Researcher: The target is PqqD, a peptide chaperone in pyrroloquinoline quinone biosynthesis from Alphaproteobacteria: MTAQAPIGSDSKPRLPRGVRLKYDETRGEWLLLAPERVIKLDSIAVEILKRCDGNAGFDAIVDDLVAQFSAERGRVETDVRALLGELAAKRMVDL

The starting design is a nanobody: QVQLQESGGGLVQPGGSLRLSCAASGTRSLFTSMGWYRQAPGKERELVASIFGTVFTFYAESVEGRFTISRDNVKNTLYLQMNSLKPEDTAMYYCRDDEYESWGQGTQVTVSS

Here is the predicted structure of the unmutated complex.
């Protein structure tokens, strides 16, 4: 068995049941809502999480963000992996 | 809580360069951006540049192509490289952490012939 990064290329990230994105019109900010916590999100984090629909694979998500932001793929992959890893550790993303 | 400390400001001639640093102490999440703002006398504080992660950057139109924001996650430090400086860049520059809505004390940049 080969040791792998926590997020494989065929992983299909999604928001678990009870976790959703919400724009707070009063404060003008995005939130990630879960039963036990609320996390303030930057708009870029929202762009990443909108693509976590349980259908797109990890590499496809990264490729799409690279295209949208015209950014270096290795750095985009690193940033996305770090974000999703932290959220998965908080059980706010299923990988 | 995060504490922010800016440095690197100073007096420079038009066309010159400066590099600002913002040292952050404390624990930060990966869910929000950091940014550089500036305030000239008599004006509102305005966004200059922001960064999410290490690669997702945004710039005010007035500085695009001249300024570069970057971040060293190991040192927990935010940078602003300012090239081709103009007198209108004269302002107090502030570092901001969007998660805690924290500001540094500011560092003065003065561009004068």
């Amino acid at each position: 068995m080969t040791a792998q990064a926590p997020i494989g290329s065929d992983s299909k990230p999604r928001l678990p049941r009870g976790v959703r994105l919400k724009y707070d019109e009063t404060r003008g900010e995005w939130l990630l809502l879960a039963p036990e916590r609320v996390i303030k999100l930057d708009s870029i984090a929202v762009e990443i999480l909108k693509r976590c629909d349980g259908n797109a694979g990890f590499d496809a998500i990264v490729d799409d963000l690279v295209a949208q932001f015209s950014a270096e793929r290795g750095r985009v992959e690193t940033d996305v992996r770090a974000l999703l890893g932290e959220l998965a550790a908080k059980r706010m993303v299923d990988l | 809580q995060v504490q922010l400390q800016e440095s690197g400001g100073g007096l420079v001639q038009p066309g010159g360069s400066l590099r600002l640093s913002c040292a952050a102490s404390g624990t930060r999440s990966l869910f929000t951006s950091m940014g550089w703002y500036r305030q000239a006398p008599g004006k509102e504080r305005e966004l200059v540049a922001s960064i999410f992660g290490t690669v997702f950057t945004f710039y005010a139109e007035s500085v695009e192509g001249r300024f570069t924001i970057s971040r060293d996650n190991v040192k927990n430090t935010l940078y602003l490289q300012m090239n081709s400086l103009k007198p209108e860049d004269t302002a107090m520059y502030y570092c901001r952490d969007d998660e805690y809505e924290s500001w540094g004390q500011g560092t003065q940049v003065t561009v004068s012939s």

How does it sit?

Modeller: Every structure and outcome here is a model's prediction, untested by experiment. Numbering runs sequentially along each chain. In CDR1, the binder's F31 lies against the target's I39, L41, L83, E86, L87 and K90. In CDR2, F52, F56 and F58 gather around target I44, while T54 and V55 hydrogen-bond to target D79. In CDR3, D98 and E101 meet target K40. This is our first working design.

Researcher: Is the mutant with binder substitutions L30I, F31L, F56M and F58G predicted to bind more strongly?

Modeller: No, it appears to bind far more weakly, and no reliable pose emerges. Three aromatic rings go at once, including F56, which covers target I44, F69, V76 and D79. Lost hydrophobic contact is a plausible cause, but no single substitution can be blamed.

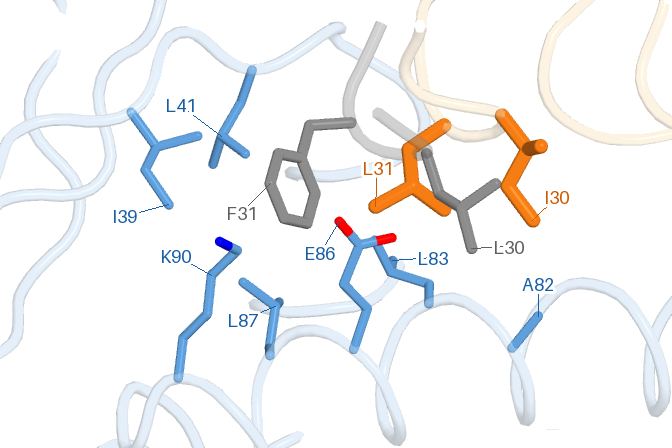
F31L and L30I on the earlier pose near target I39, L83 and E86, with old side chains gray, new ones orange and target residues blue. These views use one predicted model apiece and draw its polar contacts as dashes; the description keeps to bonds found in a majority of the models.

Researcher: Does F31A with D98S impair predicted binding?

Modeller: Yes, severely, and the binder cannot be placed with confidence. F31 bonds to target D42 and D98 to target K40 through their backbones, which alanine and serine could still do. The loss of the ring, the charge or both may be responsible.

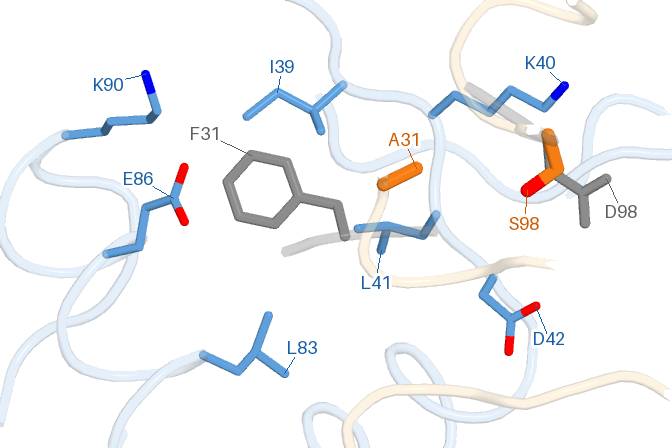
F31A and D98S on the earlier pose, near target I39, K40 and D42.

Researcher: Would swapping the working design for S29L, L30T, V55L and F56Y improve our hit?

Modeller: No, a large predicted setback, with no settled pose. L30 rests on target A82 and E86, and V55 on target R75 and V76. Leucine may crowd the latter site, while tyrosine brings a hydroxyl to the largely hydrophobic patch under F56.

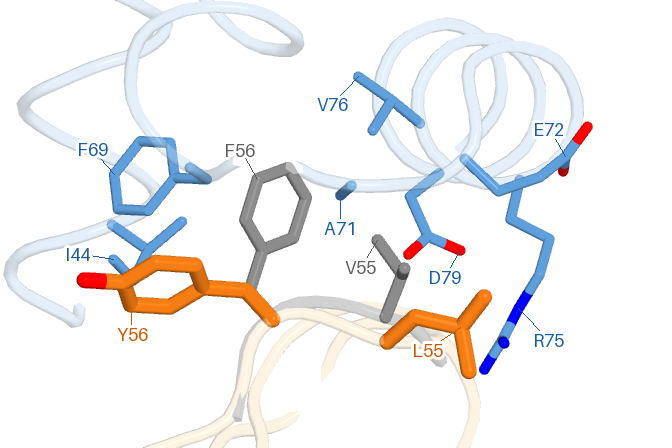
F56Y and V55L on the earlier pose, near target I44, F69, R75 and V76.

Researcher: Tell me whether L30D with F52D leaves binding better or worse.

Modeller: Much worse in the prediction, and the pose is uncertain. L30 touches target E86, and F52 lies on target D42, I44, A45 and L83. Each aspartate replaces a hydrophobic group with a negative charge beside a target acid, so repulsion is likely.

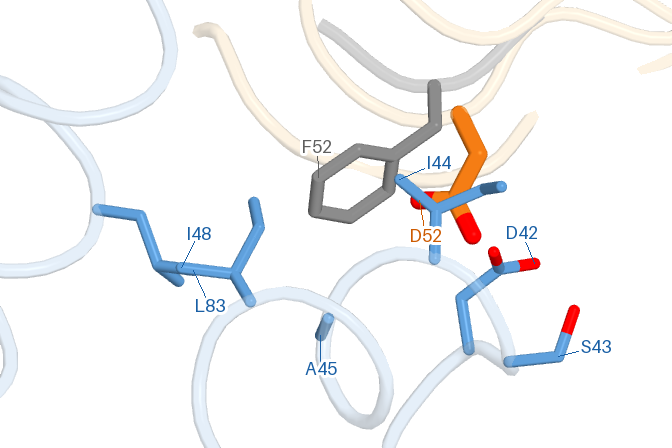
F52D on the earlier pose, near target D42, I44, A45 and L83.

Researcher: True or false: S29P with F31Q makes a weaker binder.

Modeller: True, it is predicted to be far weaker, with no dependable pose. S29 only grazes target E86, but proline could constrain CDR1. Glutamine, meanwhile, puts a polar amide among target I39, L83 and L87.

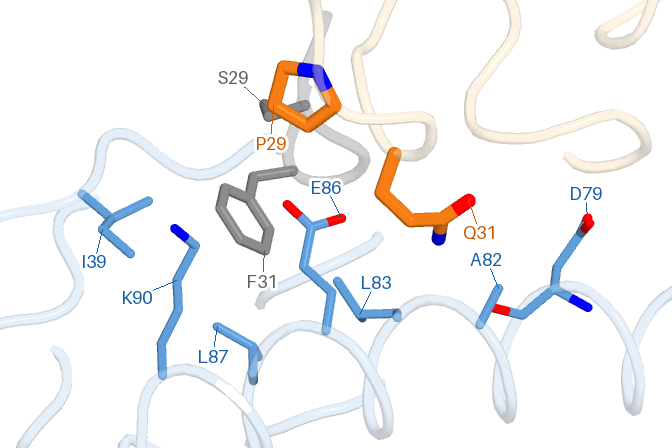
F31Q and S29P on the earlier pose, near target I39, L83 and E86.

Researcher: Is the F56M, F58L mutant predicted to bind more strongly?

Modeller: No, far more weakly, and its placement is unresolved. Both binder rings contact target I44 and F69. The replacements are still hydrophobic, which suggests that shape matters for at least one of these positions.

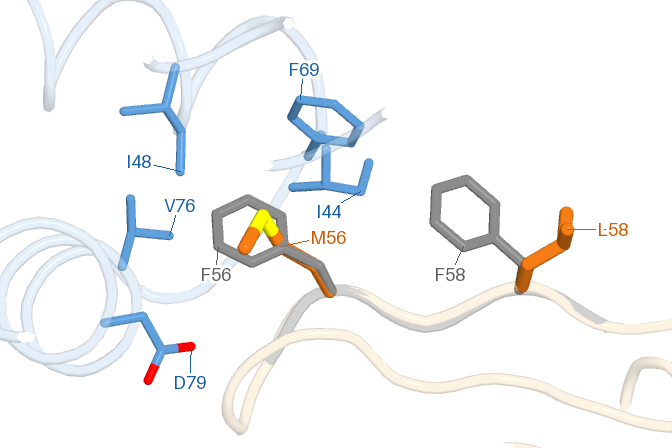
F56M and F58L on the earlier pose, near target I44, F69 and V76.

Researcher: Does combining L30F, F31A, E99Y and E101D impair binding?

Modeller: No, it improves predicted binding, and this becomes the working design. F30 keeps the contact with target A82 and the backbone bond to E86. A31 gives up the ring's packing but retains its backbone bond to target D42. Y99 rests on target I39, where the glutamate had no lasting contact. D101 keeps the salt bridge to target K40 and is no longer close to the target's acidic E29.

Elsewhere, S29 gains a hydrogen bond to target E86, T32 reaches target L41 and F52 reaches target I48, while F58 leaves target F69. The credit cannot be divided, but the ring at 31 is evidently dispensable in this setting.

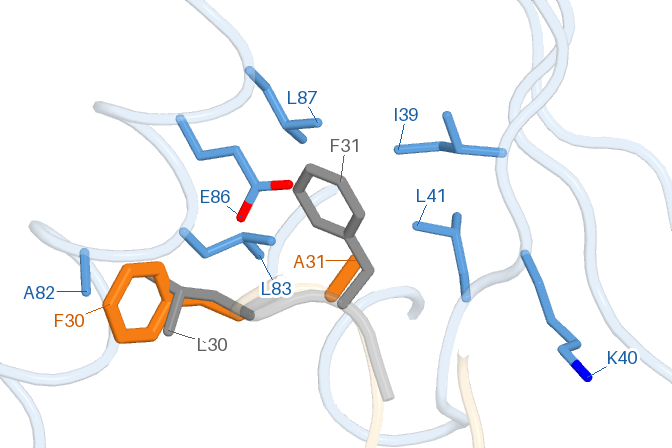
F31A and L30F near target I39, A82, L83 and E86.

Researcher: Would swapping the working design for S29D, S33D, F56K and Y99W be an improvement?

Modeller: No, a major predicted setback, without a credible pose. S29 and S33 hydrogen-bond to target E86 and D42, so aspartates would set acid against acid. Lysine also puts a charge on the hydrophobic patch under F56. These could mask whatever tryptophan does at target I39.

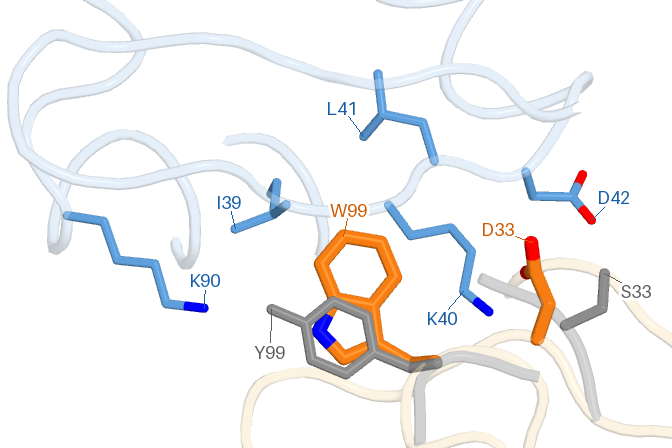
Y99W and S33D on the earlier pose, near target I39, K40 and D42.

Researcher: Tell me whether T54K with V55T leaves binding better or worse.

Modeller: Far worse, by prediction, with no trustworthy pose. T54 bonds to target D79 through both backbone and side chain, a short-range arrangement that lysine probably cannot copy despite its favorable charge. Threonine at 55 adds polarity where valine meets target A71, R75 and V76.

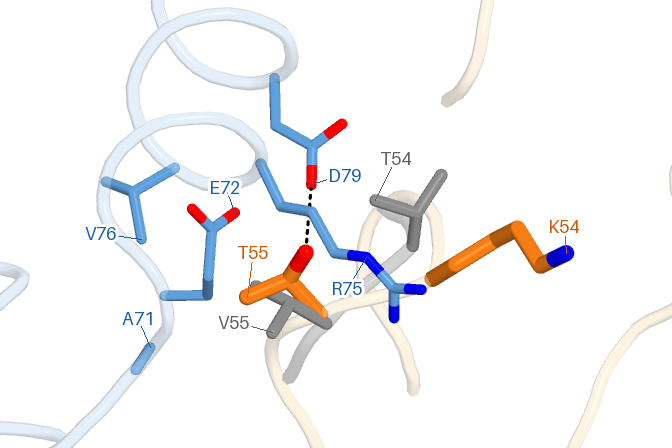
V55T and T54K near target R75, V76 and D79.

Researcher: True or false: T54L with V55I weakens the binder.

Modeller: True, predicted binding falls sharply and the pose is again uncertain. Leucine cannot make the side-chain bond to target D79, and isoleucine adds bulk against target R75 and V76. Both mutants at 54 lose its hydroxyl, a likely common cause, though each also changes 55.

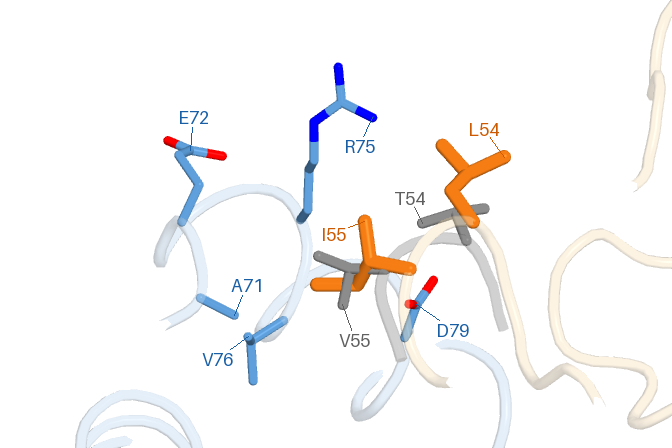
V55I and T54L near target A71, R75, V76 and D79.

Researcher: Is the V55A, F58K mutant predicted to bind more strongly?

Modeller: Yes, it appears stronger, and it becomes the working design. A55 loses target A71 but keeps R75, V76 and the backbone bond to D79. K58 makes no persistent contact, whereas F58 touched target I44. Fewer contacts do not explain a gain. Still, the ring at 58 can be spared here, which points to F56M as the likelier problem in the earlier F56M, F58L pair.

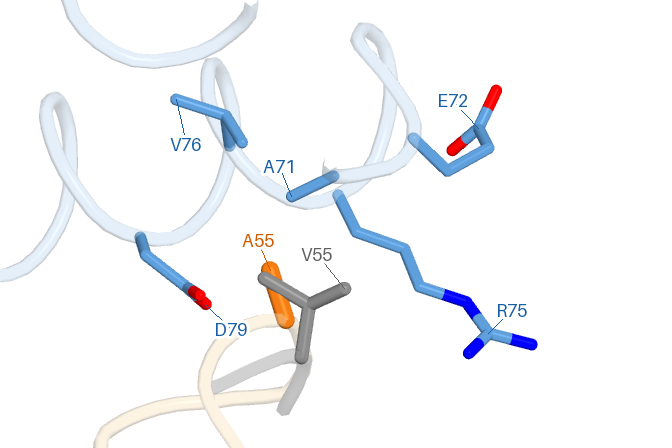
V55A near target A71, R75, V76 and D79.

Researcher: Does F56S with D98E impair binding?

Modeller: Yes, heavily in the model, which finds no convincing pose. Serine is too small to cover target I44, F69 and V76 as F56 does. Glutamate keeps the negative charge that D98 holds near target D42, but with a longer reach. I suspect mainly the lost ring.

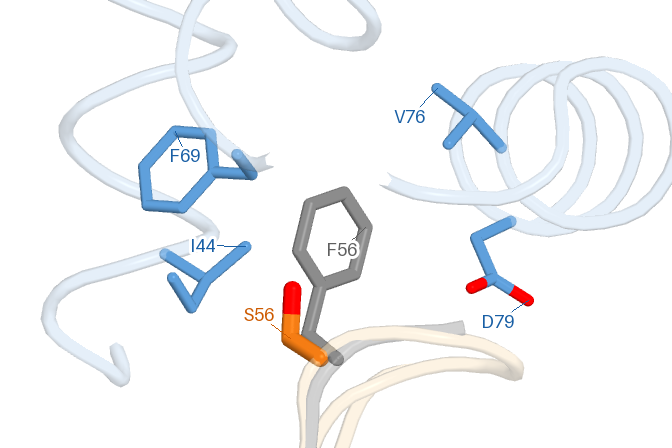
F56S on the earlier pose, near target I44, F69, V76 and D79.

Researcher: Would swapping the working design for T32L, G53K, F56L and Y99L improve our hit?

Modeller: No, a large predicted setback, leaving the pose in doubt. Two rings go: F56, and Y99, which now lies on target I39 and K40. Bulk also arrives at T32, against target K40 and L41, and at G53, which just brushes target D79. Lost packing and crowding could both contribute.

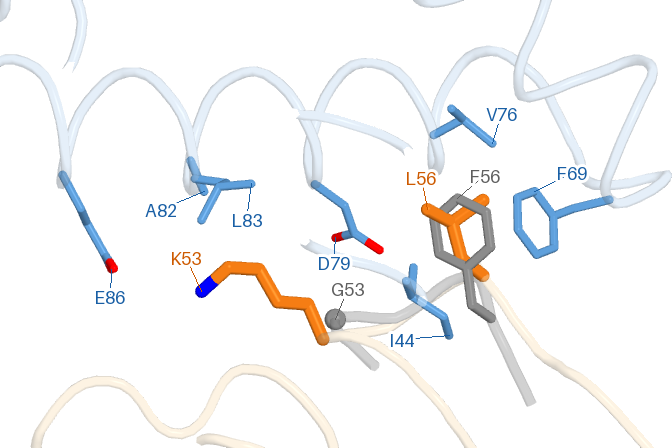
F56L and G53K near target I44, F69, V76 and D79.

Researcher: Tell me whether A31Y, F52T, F56H and Y99K together leave binding better or worse.

Modeller: Much worse as modelled, with no clear placement. Both phenylalanines around target I44 become smaller and more polar, and lysine at 99 would sit beside the target's own positive K40. Restoring a ring at 31 does not make up for these changes.

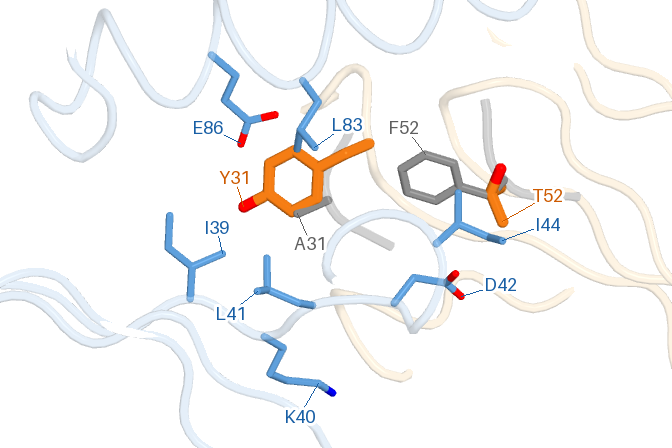
A31Y and F52T on the earlier pose, near target I39, D42, I44 and L83.

Researcher: True or false: A31R, S33A, A55M and D98F make a weaker binder.

Modeller: True, far weaker in the prediction, and no pose is secure. Alanine at 33 removes the hydroxyl that bonds to target D42. The other three substitutions add bulk where the binder's backbone bonds to target D42, D79 and K40, and may disturb those close approaches.

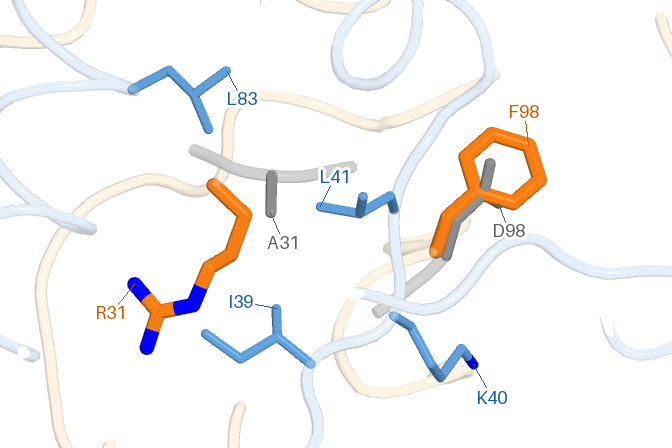
A31R and D98F on the earlier pose, near target I39, K40, L41 and L83.

Researcher: Is the R28I, T32G mutant predicted to bind more strongly?

Modeller: Yes, it appears stronger, and it is the new working design. Position 28 has no stable target contact before or after. G32 gives up threonine's packing on target K40 and L41 and only skims D42. The contacts offer no explanation; glycine might let CDR1 settle more easily, but its effect is not isolated.

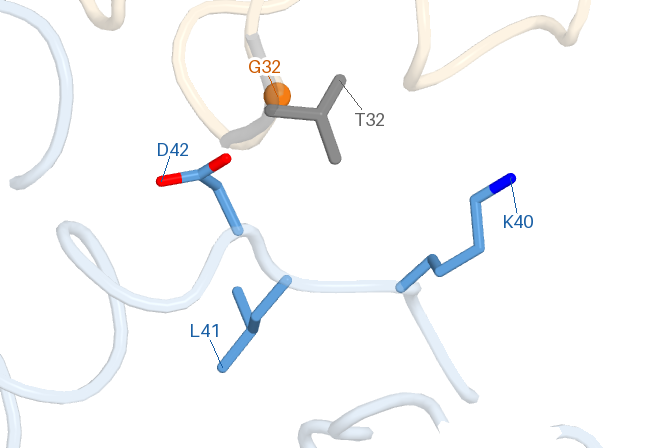
T32G near target K40, L41 and D42.

Researcher: Does A31S with S33I impair binding?

Modeller: Yes, predicted binding is badly impaired. Both hydrogen bonds from these positions to target D42 disappear: I33 merely rests against it, and S31 lightly touches target A82, L83 and E86 instead. F30 also loses target A82 and its backbone bond to E86. CDR1 seems to be displaced, perhaps because isoleucine is a poor partner for an acid.

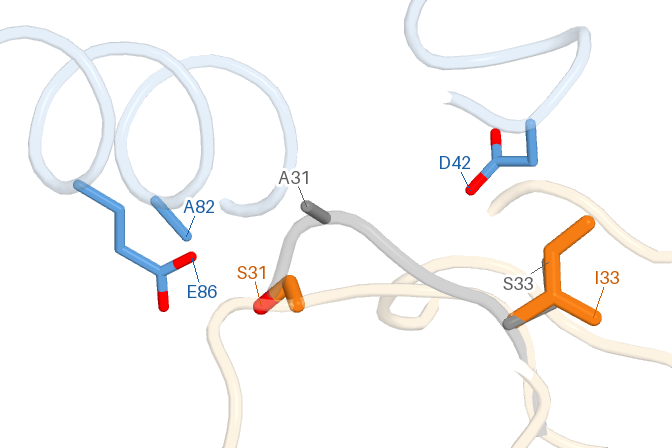
A31S and S33I near target D42, A82 and E86, with the old binder laid onto the new pose.

Researcher: Would swapping the working design for S29R, S33A, A55G and F56L be an improvement?

Modeller: No, a steep predicted setback, with no reliable pose. Arginine could in principle pair with target E86, as S29 does. But the mutant also loses the hydroxyl facing target D42, the methyl against target R75 and V76, and the F56 ring, any of which might outweigh that.

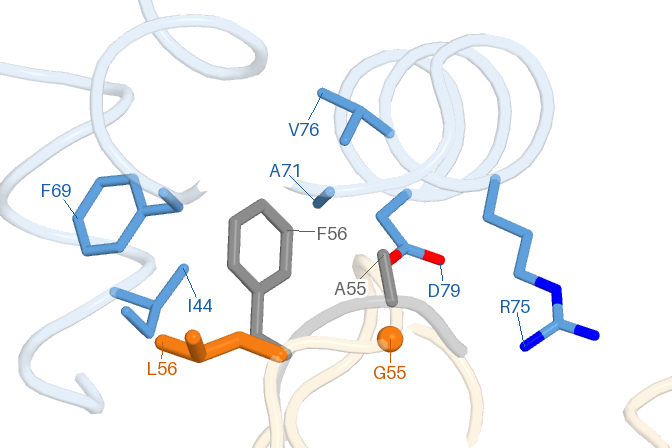
F56L and A55G on the earlier pose, near target I44, F69, R75 and V76.

Researcher: Which design comes out best overall?

Modeller: The one carrying R28I, L30F, F31A, T32G, V55A, F58K, E99Y and E101D. It has a confidently modelled interface and is predicted to bind far better than the start: QVQLQESGGGLVQPGGSLRLSCAASGTISFAGSMGWYRQAPGKERELVASIFGTAFTKYAESVEGRFTISRDNVKNTLYLQMNSLKPEDTAMYYCRDDYYDSWGQGTQVTVSS

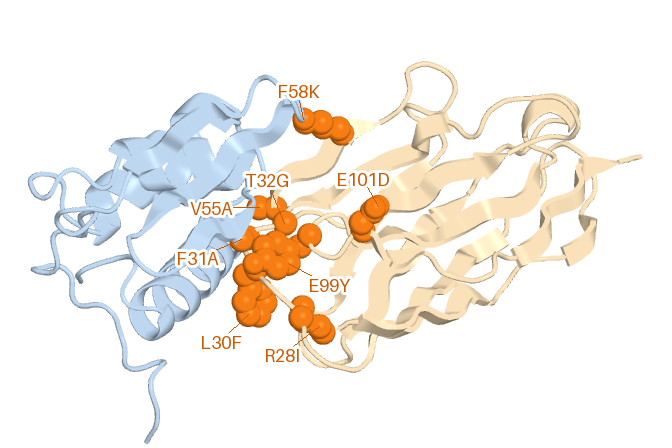
The final complex, with the target pale blue, the binder pale orange and side chains that differ from the start as orange spheres.

Researcher: What does this target want from a binder?

Modeller: The predictions favor phenylalanines at binder positions 52 and 56, covering the target's hydrophobic surface of I44, A45, I48, F69 and V76. Every mutant replacing either fares much worse, although always alongside other substitutions. They also favor small hydroxyl side chains facing the target's acids: S29 at E86, S33 at D42 and T54 at D79.

Backbone bonds from F30, A31, A55 and D98 to target E86, D42, D79 and K40, respectively, complete the interface. The favored combination has small residues at 31, 32 and 55, aspartate at 98, and rings at 30 and 99 against target A82 and I39. Position 58 needs no ring.

The predictions argue against adding acids beside target D42 or E86, putting polar groups on the hydrophobic patch, and enlarging residues where the backbone approaches closely. These lessons come from combined substitutions, so each remains an inference.